The target is the Gll0097 protein from Gloeobacterales: MSDVDRFKQAAGELVAEAAEVLDAYLAIDDRMFSWKNTFGWNDVSPLKPLVQPLIERLLAVSKQIKDLQGAAGELPEEIPEKAPLLGLFKVFANYVESLRFAVQTMGRVLEHIETRRLNGAEFKKTRYESDLLIYKSQIDKYQLYGEQLNTLIRQLR

The starting binder is a nanobody: QVQLVQSGGGLVQAGGSLRLSCAASVRISRIFTVGWYRQAPGKQRELVADISATGTTNYADSGKGRFTISRDNAKNTVYLQMNRLKPEDTAVYYCHAIRNPLLNKEAWGQGTQVTVSS

Structure prediction before any mutation:
């Protein structure tokens, strides 16, 4: 197996892991923003412990992408796949980082929702609204990198 | 699990217009791609148009210039405006969503008949 093939295989494994984290994250986001939660102030306490493991998985992916970037940077310049691989890893790193920020902010939004339900005197409406805006901005960011990542993955197949 | 509920469609004379709607069970702002496919009797299902979460649109040649896809995140609905309809546009139209393209997770609506008469 060539060095280029090893990079492609390693990238594919990390993309699959990131995709599994995205799927799990979307399942949490579905439950926290359903019409039932908006209308009835659903108990989000079961969702809170699901957040930190996703953050840790994304941190692990980020570290492995950084290692791949370093190793790919050592490839000879005449290898035609070097530049595409480095471009892929850069976009992939940005995707994973932006997704991790969105997951972190989702965690803060869950804390706000729970506080309002269980301890309304401590609820800070303006902080909640600010974190919602940050969250929406971070979703936009990871979605943009996700479109770029999907394009680059298809080109390397 | 994403569920897609379609509305619109029906019988229209050539040259007429229809607007198809597709409402999602989850926020469409989180869905990678939403769009329409169509299938005429005896033919394979084909892409008509789709729109990404970031607003990027893609149109098949058969409807380009006549069809417009759009989304309304507040109503959680995607629309296909079909103008200058031709008998060749007669088909069952299916709403389609790709939630997570890296896991190939997709969902389909129930289908709606569009019939364009001469």
């Amino acid at each position: 197996m060539s060095d280029v093939d090893r990079f492609k295989q390693a990238a594919g494994e990390l993309v699959a892991e990131a995709a599994e984290v995205l799927d799990a994250y979307l399942a949490i986001d579905d439950r926290m923003f359903s019409w039932k939660n908006t209308f009835g102030w659903n108990d989000v306490s079961p969702l809170k412990p699901l957040v930190q493991p996703l953050i840790e998985r994304l941190l692990a992916v980020s570290k492995q992408i950084k290692d791949l970037q370093g190793a790919a940077g050592e490839l000879p310049e005449e290898i035609p796949e070097k530049a595409p691989l480095l471009g892929l890893f850069k976009v992939f790193a940005n995707y994973v980082e932006s997704l991790r920020f969105a997951v972190q902010t989702m965690g803060r939004v869950l804390e706000h929702i729970e506080t309002r339900r269980l301890n309304g005197a401590e609820f800070k409406k303006t902080r909640y609204e600010s974190d919602l805006l940050i969250y929406k901005s971070q979703i936009d960011k990871y979605q943009l990198y996700g479109e770029q990542l999907n394009t680059l993955i298809r080109q390397l197949r | 699990q994403v569920q897609l509920v379609q509305s619109g469609g029906g019988l229209v004379q050539a040259g007429g217009s229809l607007r198809l709607s597709c409402a999602a069970s989850v926020r469409i702002s989180r869905i990678f791609t939403v769009g329409w496919y169509r299938q005429a009797p005896g033919k394979q299902r084909e892409l008509v148009a789709d729109i990404s979460a970031t607003g990027t649109t893609n149109y098949a040649d058969s409807g380009k210039g006549r069809f417009t896809i759009s989304r309304d995140n507040a109503k959680n609905t995607v629309y296909l405006q079909m103008n200058r309809l031709k008998p060749e546009d007669t088909a069952v139209y299916y709403c389609h969503a790709i939630r997570n393209p890296l896991l190939n997770k997709e969902a389909w609506g129930q289908g709606t008949q569009v019939t364009v008469s001469s």

The site is largely helical. Target Val15, Ala19 and Leu26 offer nonpolar surface, Asp23, Asp29, Asp30 and Glu147 supply negative charge, and Gln143 and Asn150 add polar amides. The nanobody meets them with all three binding loops, CDR1 to CDR3. Numbering is sequential along each chain and follows no antibody scheme. Every structure and outcome here is computed, and none is measured in an assay.

## Round 1

Binder Phe32, which rests against target Glu147 and Asn150, changes to Tyr, and Asn104, which has no stable contact, to Pro. Should the binder carry both, its affinity is predicted to rise. Tyr32 hydrogen-bonds to Asn150, while Pro104 stays off the target. In CDR3, Asn100 gains a bond to target Asp23 and Leu102 reaches target Tyr95, though Leu103 loses some packing. Neither substitution can be credited alone here, and both enter the current lead.

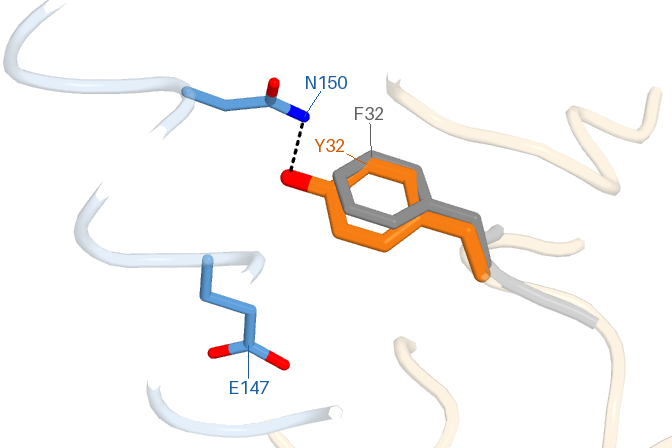
Phe32 to Tyr beside target Glu147 and Asn150, with the old side chain gray, the new orange and target residues blue. These views use one predicted model apiece and draw its polar contacts as dashes; only those that persist from model to model count as bonds in the text.

## Round 2

Asn100 to Lys replaces a CDR3 residue that touches target Leu22 and hydrogen-bonds to Asp23 and the Ala19 backbone. The substitution appears strongly detrimental to predicted binding. Lysine forms a salt bridge with Asp23 but loses the backbone bond, suggesting that the short amide's fit matters more than complementary charge.

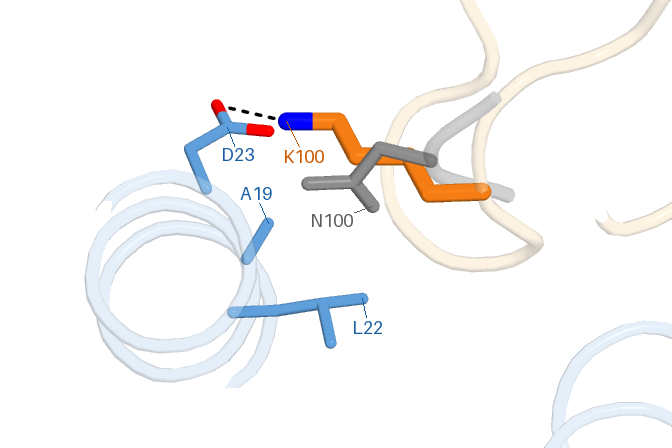
Asn100 to Lys, with target Ala19, Leu22 and Asp23.

## Round 3

Binder Arg27, which pairs with target Asp29 and lies against Phe33, becomes Tyr, as does binder Thr56, which grazes Glu147. Modelled binding afterwards is much reduced. Tyr27 keeps only the Phe33 contact, and Tyr56 finds no steady partner. Either ring may be poorly accommodated, but their effects cannot be separated.

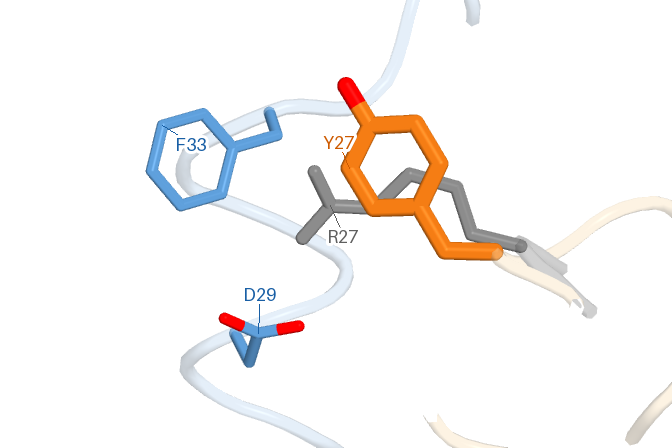
Arg27 to Tyr, with target Asp29 and Phe33.

## Round 4

Ser52 to Ala in CDR2 accompanies Pro101 to Arg in CDR3. The serine hydrogen-bonds to target Glu147, and the proline brushes Leu22 and Asn150. In this variant, the predicted interaction is greatly weakened. The binder cannot be placed reliably, so no contacts are available to explain the loss.

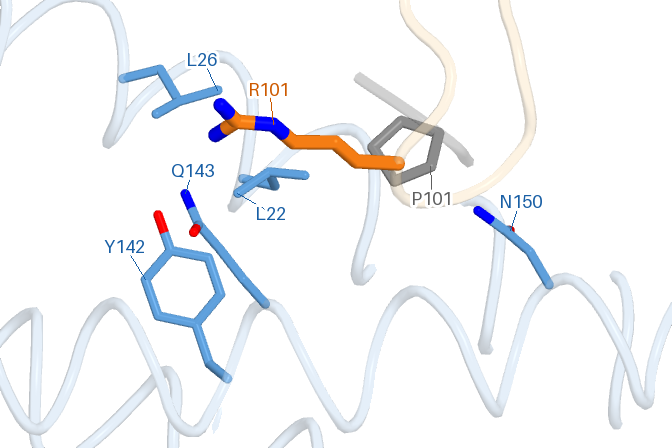
Pro101 to Arg, with target Leu22, Leu26, Tyr142, Gln143 and Asn150.

## Round 5

Pro101 to Ser and Leu103 to Arg alter CDR3 where the proline skims target Leu22 and Asn150 and the leucine meets Ala19. Should the binder carry both, its affinity is expected to fall sharply. No dependable arrangement of the complex emerges. Lost loop rigidity or nonpolar packing could be responsible.

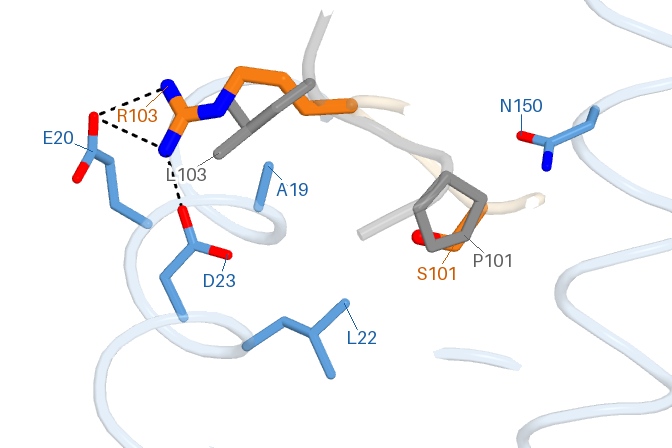
Pro101 to Ser and Leu103 to Arg, with target Ala19, Glu20, Leu22, Asp23 and Asn150.

## Round 6

CDR2 receives Ala53 to Ser and Thr54 to Lys. The alanine just reaches target Gln143, while the threonine contacts Gln143 and hydrogen-bonds to Glu147. The pair appears detrimental to computed binding. Ser53 gains a bond to Gln143, but Lys54 only grazes target Asp140, Gln143 and Glu147, so the threonine's contacts may be inadequately replaced.

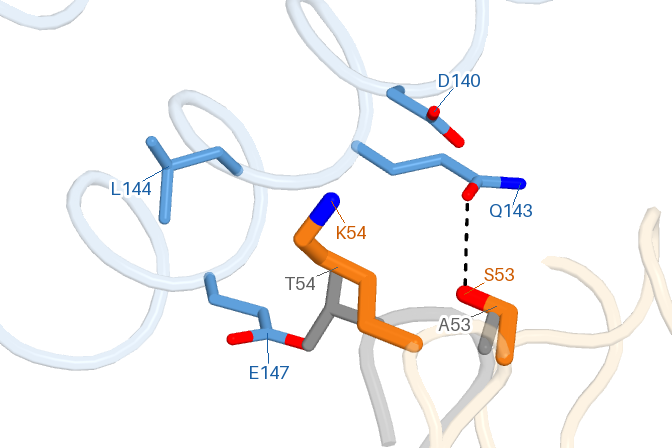
Ala53 to Ser and Thr54 to Lys, with target Asp140, Gln143, Leu144 and Glu147.

## Round 7

Binder Arg30, which pairs with target Asp29 and touches Ile139, changes to Leu. Binder Leu102, nestled among target Val15, Ala18, Ala19 and Tyr95, changes to Thr. Predicted binding afterwards is severely reduced, and the binder's placement is uncertain. Removing a salt bridge and putting a smaller, polar residue on a hydrophobic patch could each contribute.

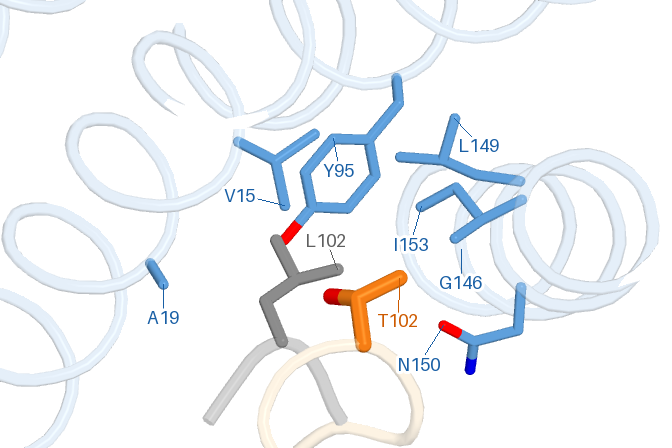
Leu102 to Thr, with target residues including Val15, Ala19, Tyr95 and Leu149.

## Round 8

In CDR1, Arg27 to Gly removes the side chain contacting target Asp29 and Phe33, and Tyr32 to Phe removes the hydroxyl bonded to Asn150. In this variant, the modelled interaction is much weaker. Gly27 has no lasting contact, Phe32 lies against target Gly146 and Glu147, and binder Thr54 loses its packing. Glycine may loosen the loop, although its effect is not isolated.

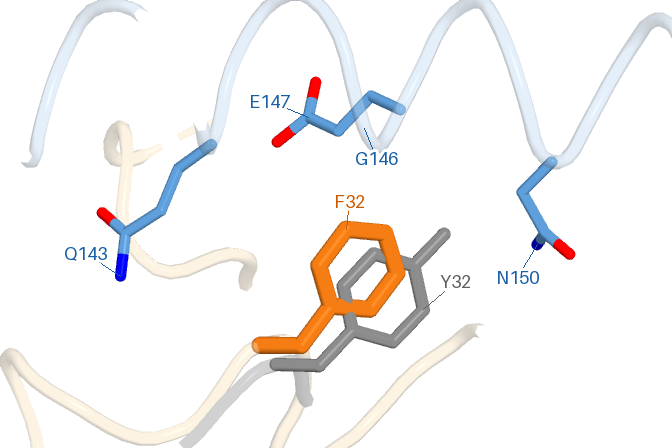
Tyr32 to Phe, with target Gln143, Gly146, Glu147 and Asn150.

## Round 9

Binder Thr56, lightly touching target Glu147, becomes Arg, and binder Asn100, engaged with target Ala19, Leu22 and Asp23, becomes Thr. With both, affinity is predicted to fall steeply. The binder shifts, leaving Arg56 just within reach of target Leu144 and Thr100 loosely near Gln143, Gly146, Glu147 and Asn150, while CDR1 sheds contacts. As in round 2, losing the asparagine's bonds is a plausible cause, though Arg56 may contribute.

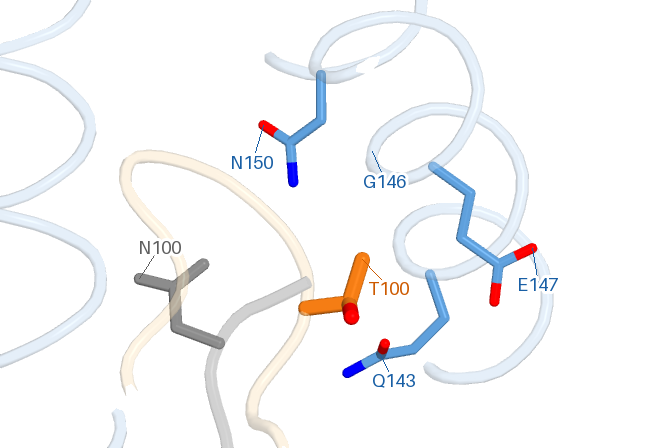
Asn100 to Thr, with the old binder laid onto the new pose beside target Gln143, Gly146, Glu147 and Asn150.

## Round 10

Tyr32 to Phe now comes alone, at the binder position that touches target Glu147 and bonds to Asn150. It appears inconsequential for predicted binding, and the current lead keeps Tyr. Phenylalanine rests against both target residues, so the hydroxyl seems dispensable. By inference, the gain in round 1 owes more to Pro104, which may stiffen CDR3.

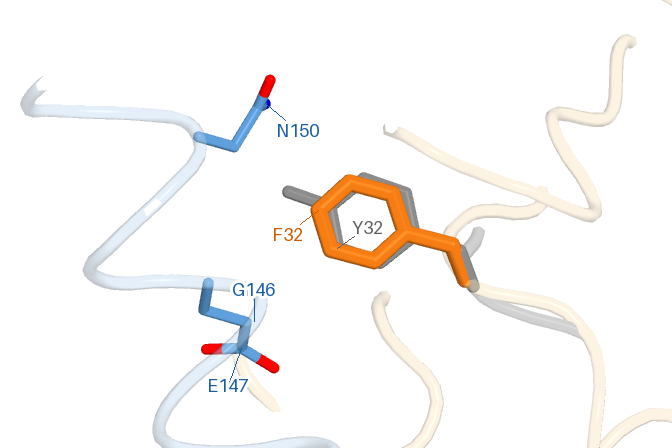
Tyr32 to Phe, with target Gly146, Glu147 and Asn150.

## Round 11

Ser52 to Lys replaces a CDR2 hydroxyl bonded to target Glu147. Computed binding after the substitution is improved, and Lys52 joins the current lead. The lysine lies against Glu147 without a modelled salt bridge. Binder Thr56 now bonds to Glu147 as Thr54 loses its packing there, and target Asn150 gains packing from binder Tyr32 and a bond from the Pro101 backbone. The benefit may come from this wider settling, helped by positive charge near an acid.

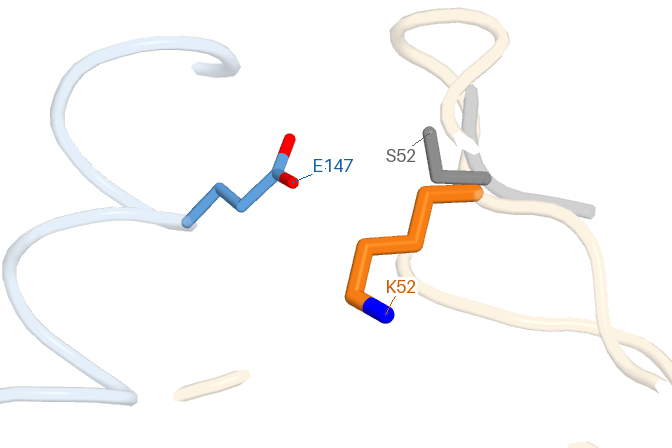
Ser52 to Lys, with target Glu147.

## Round 12

Arg30 to Gly removes a CDR1 side chain that forms a salt bridge with target Asp29. In this variant, the predicted interaction is greatly weakened. Glycine merely brushes target Leu26 and Gln143, and the newly gained contacts with Asn150 disappear. The arginine probably helps position the binder as a whole, consistent with round 7.

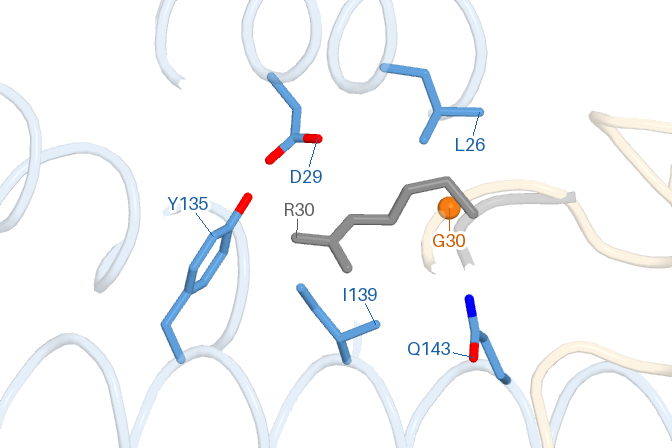
Arg30 to Gly, with target Leu26, Asp29, Tyr135, Ile139 and Gln143.

## Round 13

Ser29 to Asn changes a CDR1 residue whose backbone bonds to target Gln143. Should the binder carry it, affinity is expected to hold steady. The bond persists, presumably because it needs no particular side chain, although binder Thr56 loses its bond to Glu147. The current lead retains Ser29.

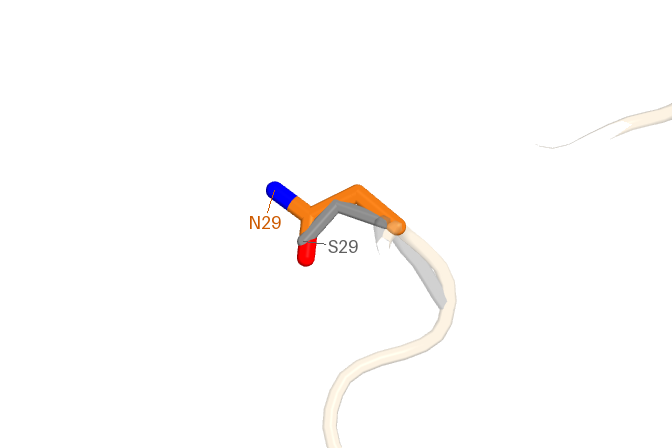
Ser29 to Asn, with no target residue close enough to be drawn.

## Round 14

Binder Tyr32, lying against target Glu147 and bonded to Asn150, becomes His, and binder Leu103, now only skimming target Ala19 and Asp23, becomes Phe. The pair appears highly detrimental to modelled binding. His32 keeps Glu147 but loses Asn150, and Phe103 scarcely reaches Ala19. The smaller, more polar ring at 32 may cover the site less well, but added bulk at 103 could also matter.

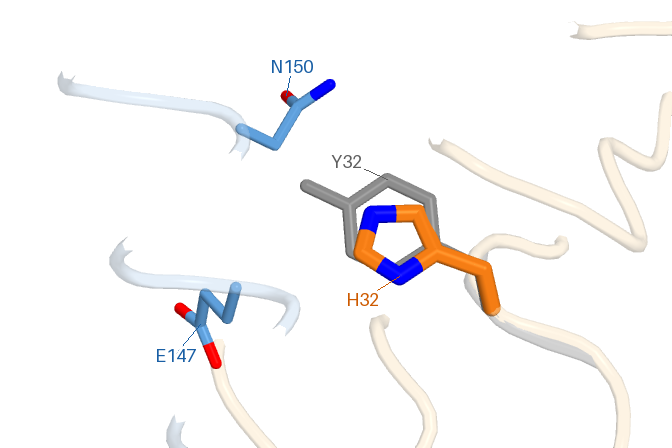
Tyr32 to His, with target Glu147 and Asn150.

## Round 15

Arg27 to Ser replaces the binder residue that touches target Phe33 and holds Asp29 by both side chain and backbone. Predicted binding afterwards is essentially unchanged, and the current lead keeps Arg. Serine makes no stable contact, so those interactions seem expendable. The losses in rounds 3 and 8 more likely reflect the residues introduced or the accompanying substitutions.

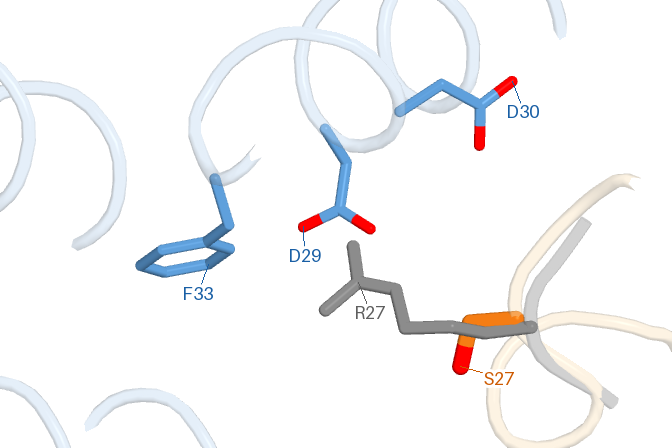
Arg27 to Ser, with target Asp29, Asp30 and Phe33.

## Round 16

Binder Thr54, which touches target Gln143 and bonds to Glu147, changes to Arg, and binder Leu103, loosely near target Ala19 and Asp23, to Ile. In this variant, the computed interaction is preserved, and neither substitution is carried forward. Arg54 forms a salt bridge with target Asp140 and lies along Gln143 and Leu144, while Ile103 meets Ala19. These contacts may offset the bonds to Glu147 lost at binder positions 54 and 56.

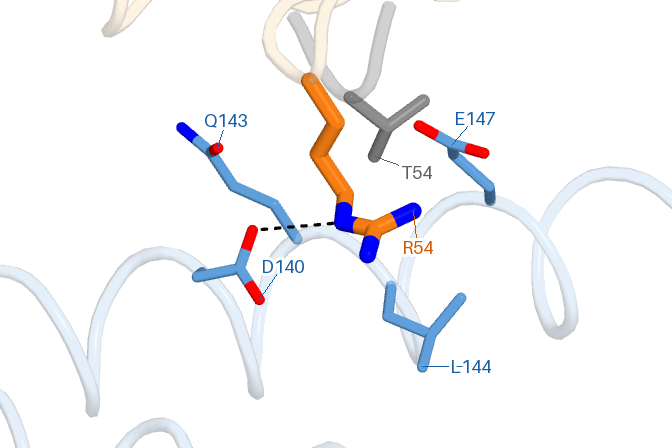
Thr54 to Arg, with target Asp140, Gln143, Leu144 and Glu147.

## The final design

The best design carries Phe32 to Tyr, Ser52 to Lys and Asn104 to Pro. Its interface is confidently modelled, and it is predicted to bind far better than the start: QVQLVQSGGGLVQAGGSLRLSCAASVRISRIYTVGWYRQAPGKQRELVADIKATGTTNYADSGKGRFTISRDNAKNTVYLQMNRLKPEDTAVYYCHAIRNPLLPKEAWGQGTQVTVSS

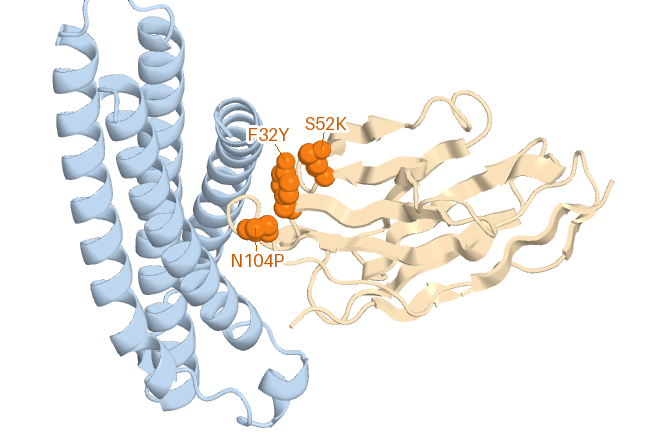
The final complex, with the target pale blue, the binder pale orange and side chains that differ from the start as orange spheres.

The predictions favor a binder with Arg30 paired to target Asp29 and a short amide at 100 bonding to target Ala19 and Asp23. They favor Tyr or Phe at 32 against target Glu147 and Asn150, Lys at 52 beside Glu147, and probably Pro at 104. Binder Pro101 and the hydrophobic Leu102 seem worth keeping, although they change only in paired substitutions, as does the untested Arg99, which pairs with target Asp30. Serine at 27, Asn at 29, and Arg54 together with Ile103 are tolerated.

The predictions disfavor glycine at 30, lysine at 100, and His32 combined with Phe103. Although the site is acidic, added positive charge seems useful only where it fits without disturbing the contacts that position the loops.